User: The target is aminoglycoside 6'-N-acetyltransferase I from Actinomycetes: MANRLGKFVIRRARAEDLDALHAMQDAAGHPRWGGDALQSSGHRVVQVALLGGALVGAGKTHLHREPDGPAPAGHYLGGVVVHPRFRRQGVGAGLTLARLDWIWERAESAYYFTNERNTASLRMHSRLGFAEIARRPSFHGVPADDPLSQLVLFRAAR

The starting design is a 65-residue minibinder: MKPAFLIVVNDNVLFLFKRKSDDEFKVFVYTDSKDRKEMGREIARKLREAGYDVELEEGGDFYPL

Co-folded model of the target and the binder:
Amino acid sequence: MANRLGKFVIRRARAEDLDALHAMQDAAGHPRWGGDALQSSGHRVVQVALLGGALVGAGKTHLHREPDGPAPAGHYLGGVVVHPRFRRQGVGAGLTLARLDWIWERAESAYYFTNERNTASLRMHSRLGFAEIARRPSFHGVPADDPLSQLVLFRAAR
Amino acid sequence: MKPAFLIVVNDNVLFLFKRKSDDEFKVFVYTDSKDRKEMGREIARKLREAGYDVELEEGGDFYPL
């Protein structure tokens, strides 16, 4: 019998989630998203994860309409945050898979970039089917955190 | 044509997504089956026999999960 690591709900964020989202972001030491950041549209989705009714994670996408060198125009995984007391239950990966499900209705590729030194994120996304396609000091106006490092750009195909 | 169930399996974990509506999932995560791919295939088979639309994503030459 397999052990259940986690059981939670993922749904589209609602305006009513804002206070709970901010509390979760504060607990994680993450900057608060603005109020309009909770609005999904045809161009992006914002999702929350709920465990026993409590908001324990959130993730969003970004649409970049223009390429930036080797970084294509298209749908990108934007941000994901998980309450520190609810990590290791699959919430982060679940939010990533749910955002990919949303993207696959709209595109054949999904993109993601992070600093080359963020080995945990690199490993997680590699396990989710993302493959490296470029490295550069910046993509879409976002610089690497360390002037001696690069961002790594990943692509997953539908 | 959104599947009613999405099953995603890698070397370390099995995710079972039950779609409750277009934008809502109940998610189950399992980590300790020695035969996770076979578990995913069996769940998919049983759900398909019950008439559900099921998508199963397995690992391969890539690390897809």
């Amino acid at each position: 019998m397999a052990n259940r690591l986690g059981k939670f709900v993922i749904r589209r964020a609602r305006a009513e989630d804002l206070d709970a989202l901010h509390a979760m972001q504060d607990a994680a030491g993450h900057p608060r998203w603005g109020g309009d950041a909770l609005q999904s549209s045809g161009h992006r989705v914002v999702q929350v994860a709920l465990l026993g009714g409590a908001l324990v994670g959130a993730g969003k996408t970004h649409l970049h309409r223009e390429p930036d060198g080797p970084a294509p125009a298209g749908h990108y995984l934007g941000g994901v945050v998980v309450h520190p007391r609810f990590r290791r239950q699959g919430v982060g990966a679940g939010l990533t898979l749910a955002r990919l499900d949303w993207i696959w209705e709209r595109a054949e590729s999904a993109y993601y970039f992070t600093n080359e030194r963020n080995t945990a994120s690199l490993r997680m996304h590699s396990r989710l089917g993302f493959a490296e396609i470029a490295r550069r000091p910046s993509f879409h106006g976002v610089p690497a955190d360390d002037p001696l490092s690069q961002l790594v750009l990943f692509r997953a195909a539908r | 044509m959104k599947p009613a169930f999405l099953i995603v399996v890698n070397d370390n974990v099995l995710f079972l997504f039950k779609r409750k509506s277009d934008d809502e999932f109940k998610v189950f995560v399992y980590t300790d089956s020695k035969d996770r791919k076979e578990m995913g295939r069996e769940i998919a088979r049983k759900l398909r026999e019950a008439g559900y639309d099921v998508e199963l994503e397995e690992g391969g030459d890539f690390y897809p999960l």

Where does it sit?

Expert: The binder's third strand pairs with the target's N-terminal strand through backbone hydrogen bonds. Alongside it, binder V8, F15 and F17 cover a largely helical target patch from G90 to L97, and binder R19 forms a salt bridge with target D101. All structures and outcomes here are computed, so they are plausible estimates rather than measurements.

User: With the start as the incumbent, what does F28->Y + P64->Q do?

Expert: This variant ranks far worse. Binder F28 originally rests against target K7, while loop residue P64 has no stable partner. The variant cannot be placed reliably, so contacts do not explain the loss.

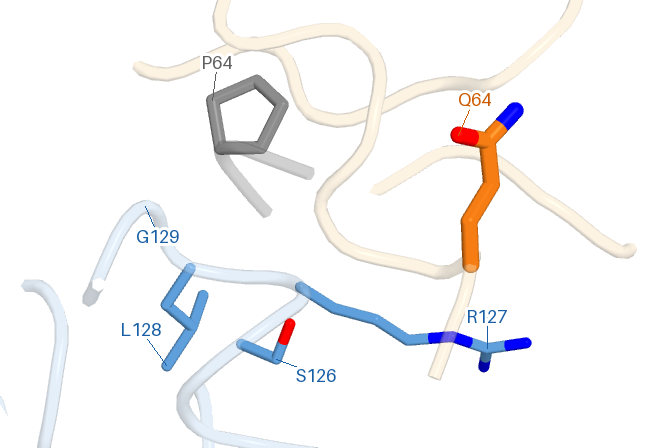
P64->Q is overlaid on the earlier pose near target R127 and L128, with the old side chain gray, the new one orange and target residues blue. In every panel, a dashed line is a polar contact in that particular model; the description keeps to bonds found in a majority of the models.

User: What about K2->E + F15->L?

Expert: It is a much poorer predicted binder, with no dependable pose. In the incumbent, K2 touches target E105, and F15 covers target G90, A93, G94 and L97. Glutamate may repel E105, and leucine may cover that shallow patch less fully.

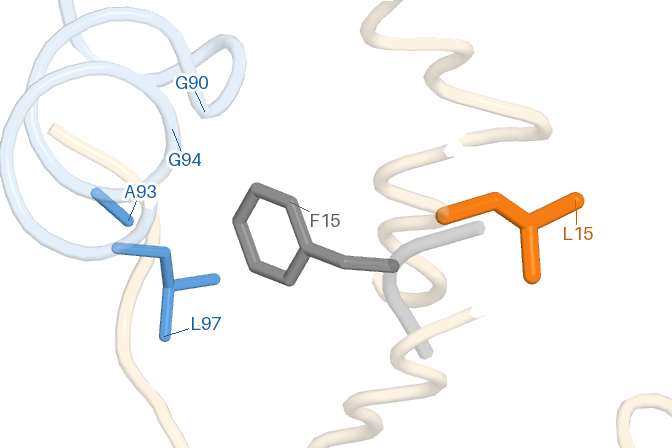
F15->L is shown with target G90, A93, G94 and L97.

User: And F17->Q + F28->M?

Expert: The pair ranks far worse. Binder F17 lies against target G94 and L97 beforehand, and F28 against target K7. Polar glutamine may suit the hydrophobic patch poorly, though the variant's placement is uncertain.

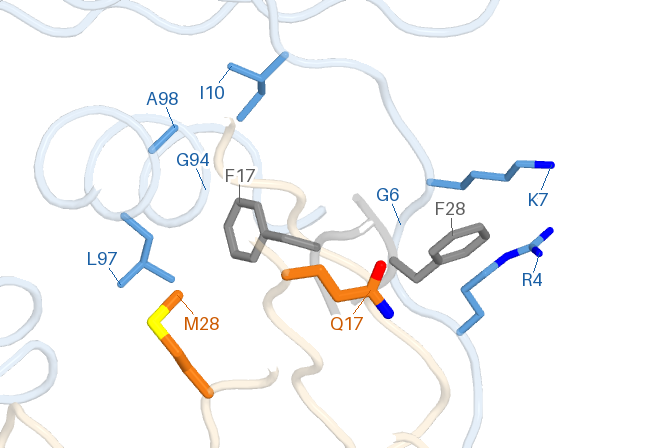
F17->Q + F28->M is overlaid on the earlier pose near target K7, G94 and L97.

User: How does F25->L + F28->D fare?

Expert: It ranks better and becomes the incumbent. Binder L25 keeps the backbone hydrogen bond to target I10 and the contact with A98. Binder D28 trades packing on target K7 for a salt bridge with R4, plausibly suiting this basic strand. Elsewhere, binder K2 gains salt bridges to target D101 and E105, while binder F17 leaves target G94. Neither replacement can be credited alone.

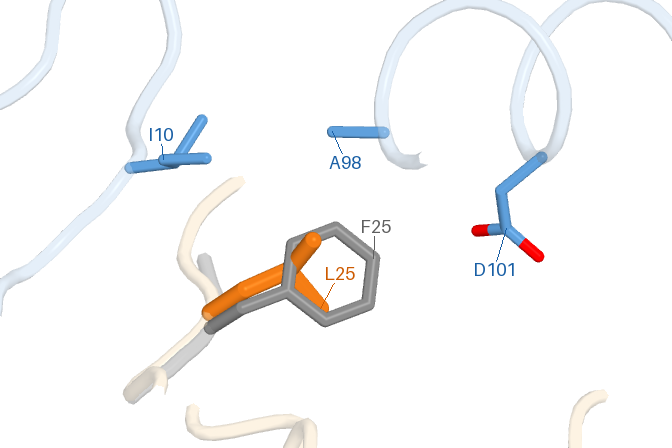
F25->L is shown with target I10, A98 and D101.

User: What happens with K2->R + F62->E?

Expert: This is a better predicted binder, so both replacements carry forward. Binder R2 keeps the salt bridge to target D101 and still touches E105, though without that bridge. Binder F62 lay against target R127 and L128; E62 instead makes a backbone hydrogen bond to R127. The binder's Y63, P64 and L65 gain contacts with target L128, M124 and L5, respectively. A better seated tail may explain the gain, but the replacements are not separated.

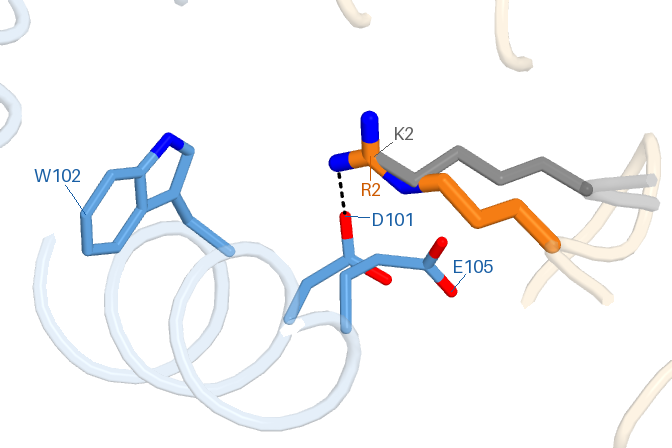
K2->R is shown with target D101, W102 and E105.

User: What about L25->F + G59->F?

Expert: It ranks far worse and has no reliable placement. Incumbent L25 contacts target I10 and A98, while G59 has no lasting contact. The starting design accommodates F25, which casts suspicion on F59: the binder's loop may need glycine's flexibility.

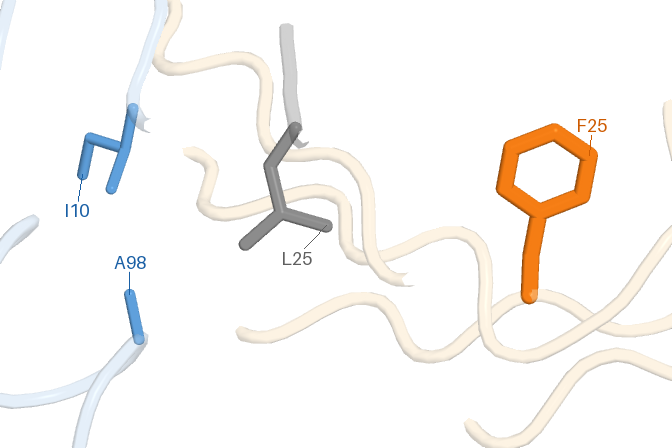
L25->F is overlaid on the earlier pose near target I10 and A98.

User: And M1->R + V27->Y?

Expert: The result is a far poorer predicted binder. Incumbent M1 only grazes target E105, but V27 pairs with the backbone of target F8 and nestles against F8 and I10. Tyrosine may be too bulky there, though no trustworthy pose is available to show it.

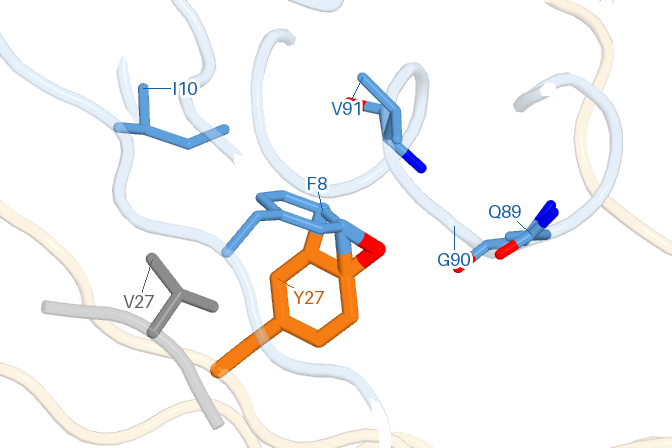
V27->Y is shown with target F8, I10 and G90.

User: How about Y30->F + G59->F?

Expert: This variant ranks much worse, with its position unresolved. Binder Y30 lies against target A2 and R4, and phenylalanine removes only its hydroxyl. Losing binder G59 is again a suspect, although the hydroxyl could matter too.

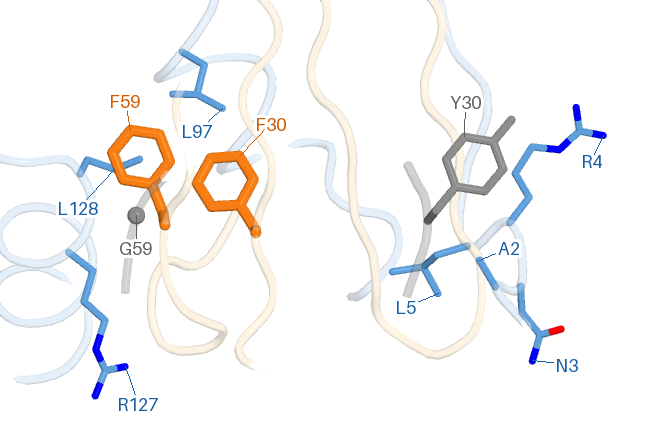
Y30->F + G59->F is overlaid on the earlier pose near target A2, R4 and R127.

User: What does G59->F + G60->P give?

Expert: A far poorer predicted binder. Neither glycine steadily touches the target, and the variant has no clear pose. Bulk and rigidity here may keep the binder's tail from turning toward the target.

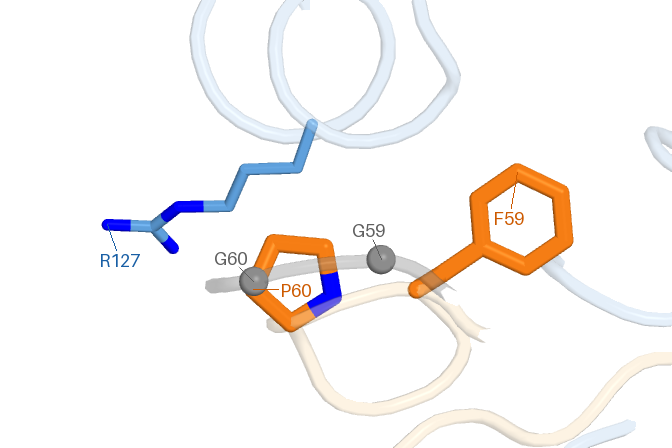
G59->F + G60->P is overlaid on the earlier pose near target R127.

User: And D28->F + G60->P?

Expert: It ranks far worse and cannot be positioned with confidence. Phenylalanine cannot keep binder D28's salt bridge to target R4. Since the starting design accommodates F28, stiffening the binder's loop at G60, which has no regular target partner, may also contribute.

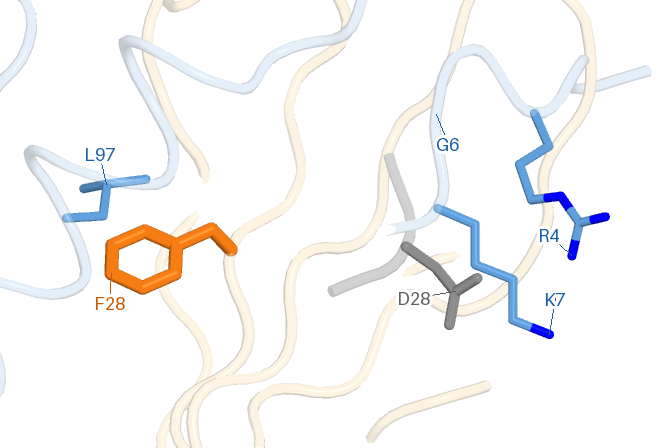
D28->F is overlaid on the earlier pose near target R4 and K7.

User: How does E24->N + D28->Q compare?

Expert: It is a much poorer predicted binder, of uncertain pose. Incumbent E24 lies against target V9 and R11, and D28 bridges to target R4. Both replacements remove negative charge, perhaps weakening the expected attraction to this basic strand.

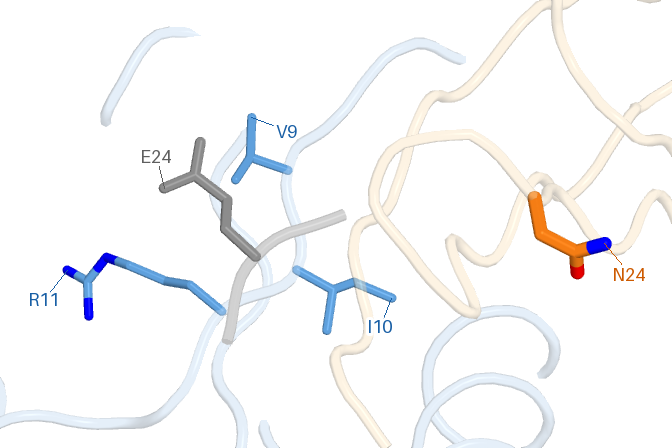
E24->N is overlaid on the earlier pose near target V9, I10 and R11.

User: What about P64->L + L65->Q?

Expert: The variant ranks far worse, and the binder shifts. Before, binder P64 touches target M124, while L65 touches target L5 and R88 and pairs with R88's backbone. Now binder L64 takes over R88, and Q65 meets target M124 and the backbone of G92. Despite new contacts elsewhere, binder R2, V8 and F15 lose their packing on target E105, L97 and A93, respectively. The tail's changed register may unseat the main interface.

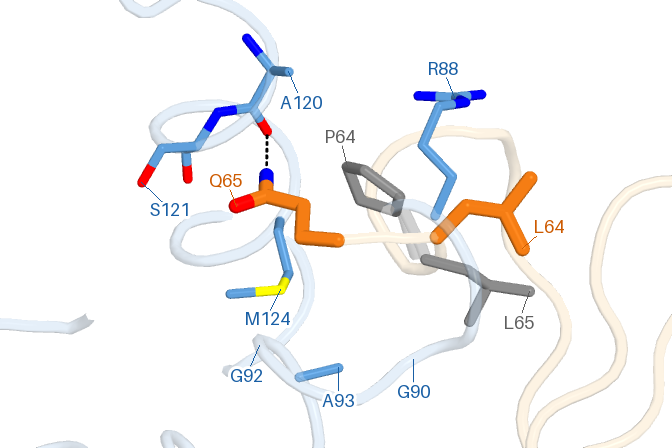
P64->L + L65->Q is shown with target R88, G92 and M124.

User: And F17->L + V29->Q?

Expert: This ranks far worse. Binder L17 still touches target L97. Binder Q29 retains the backbone bonds to target L5 and G6 but loses valine's packing on L5, G6 and F8, suggesting that strand pairing alone is insufficient. Binder K26 and D32 gain contacts, but F15 leaves target G94, and binder D61 and E62 release target R127.

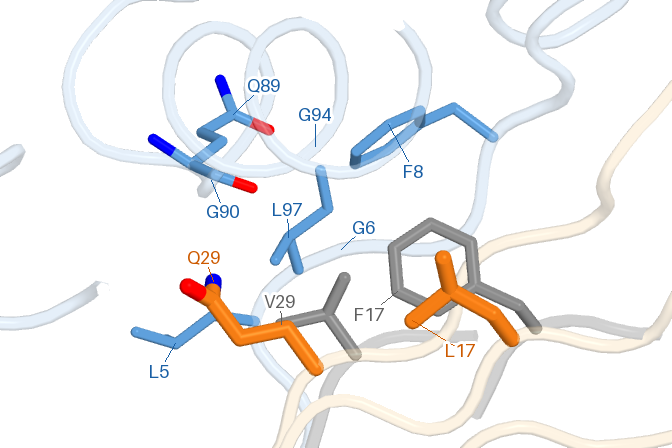
F17->L + V29->Q is shown with target L5, G6, F8 and L97.

User: What comes of V27->A + M39->D?

Expert: It is a far poorer predicted binder. Binder V27 held target F8 and I10, and helix residue M39 touched target A2; neither replacement keeps a stable contact. The pose moves, and binder F15 loses target G90 and G94. Reduced hydrophobic packing is a plausible cause.

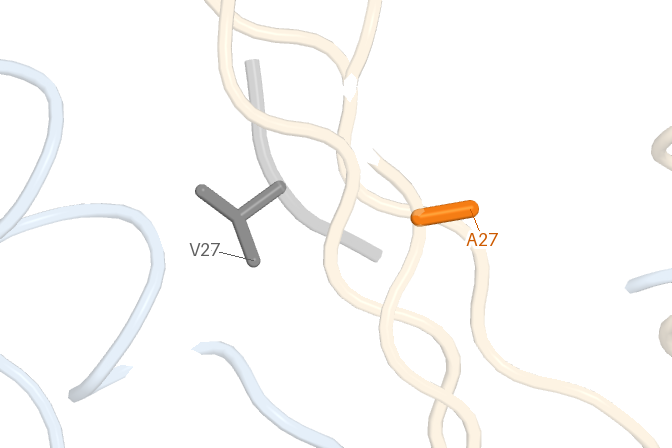
V27->A is shown with the old binder overlaid on the new pose and no target residue near enough to draw.

User: How about E24->A + D61->S?

Expert: It ranks much worse, without a credible pose. Incumbent E24 touches target V9 and R11, and D61 touches target R127. Both replacements remove an acid beside a target arginine, so lost charge complementarity may be responsible.

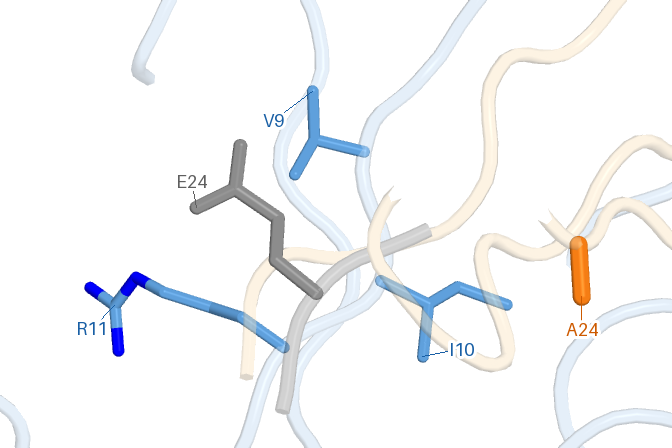
E24->A is overlaid on the earlier pose near target V9, I10 and R11.

User: And R2->K + L65->Q?

Expert: That ranks worse. Binder K2 keeps the salt bridge to target D101 and regains the one to E105, but binder Q65 loses leucine's hold on target L5 and R88. The loosened tail seems the likelier cause, though it is not isolated.

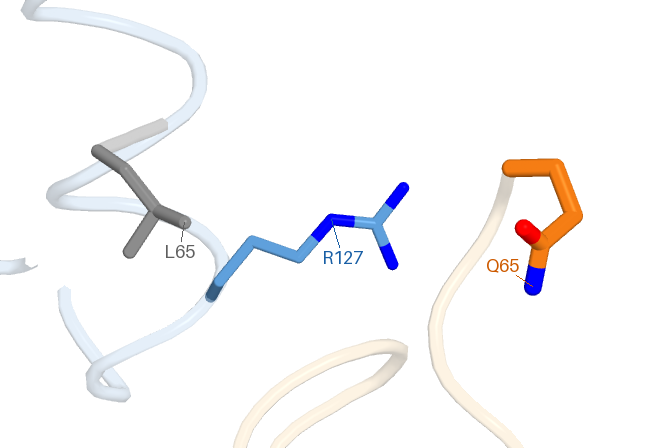
L65->Q is shown near target R127, with the old binder overlaid on the new pose.

User: Which design ranks best overall?

Expert: The incumbent, carrying K2->R + F25->L + F28->D + F62->E, ranks better than the start and has a confidently predicted interface: MRPAFLIVVNDNVLFLFKRKSDDELKVDVYTDSKDRKEMGREIARKLREAGYDVELEEGGDEYPL

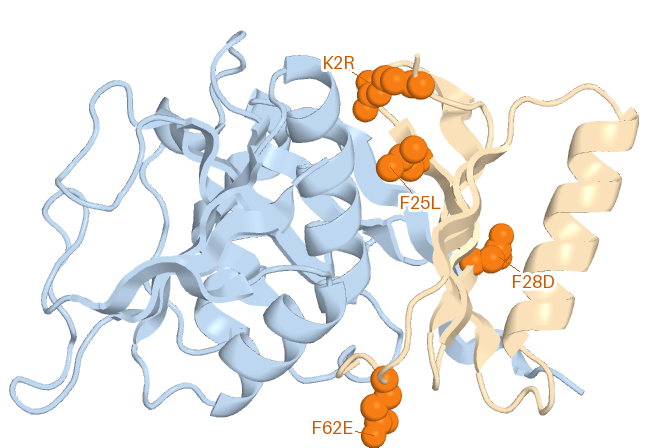
The final complex shows the target in pale blue and the binder in pale orange, with side chains changed from the start as orange spheres.

User: What does this target want from a binder?

Expert: The predictions favor a binder strand paired with the target's N-terminal strand, with compact hydrophobic V27 and V29 against target F8 and acidic E24 and D28 beside target R11 and R4. On the target helix, they favor hydrophobic binder F15, F17 and L25 around target L97 and A98, with basic binder R2 and R19 facing target D101. In the binder's tail, they favor flexible G59 and G60, acids near target R127, and P64 and L65 reaching target M124, L5 and R88.

They disfavor much larger or smaller side chains at binder position 27, polar ones at 29 or 65, losing those acids, and stiffening the glycine loop. Because every variant pairs two replacements, each preference remains an inference.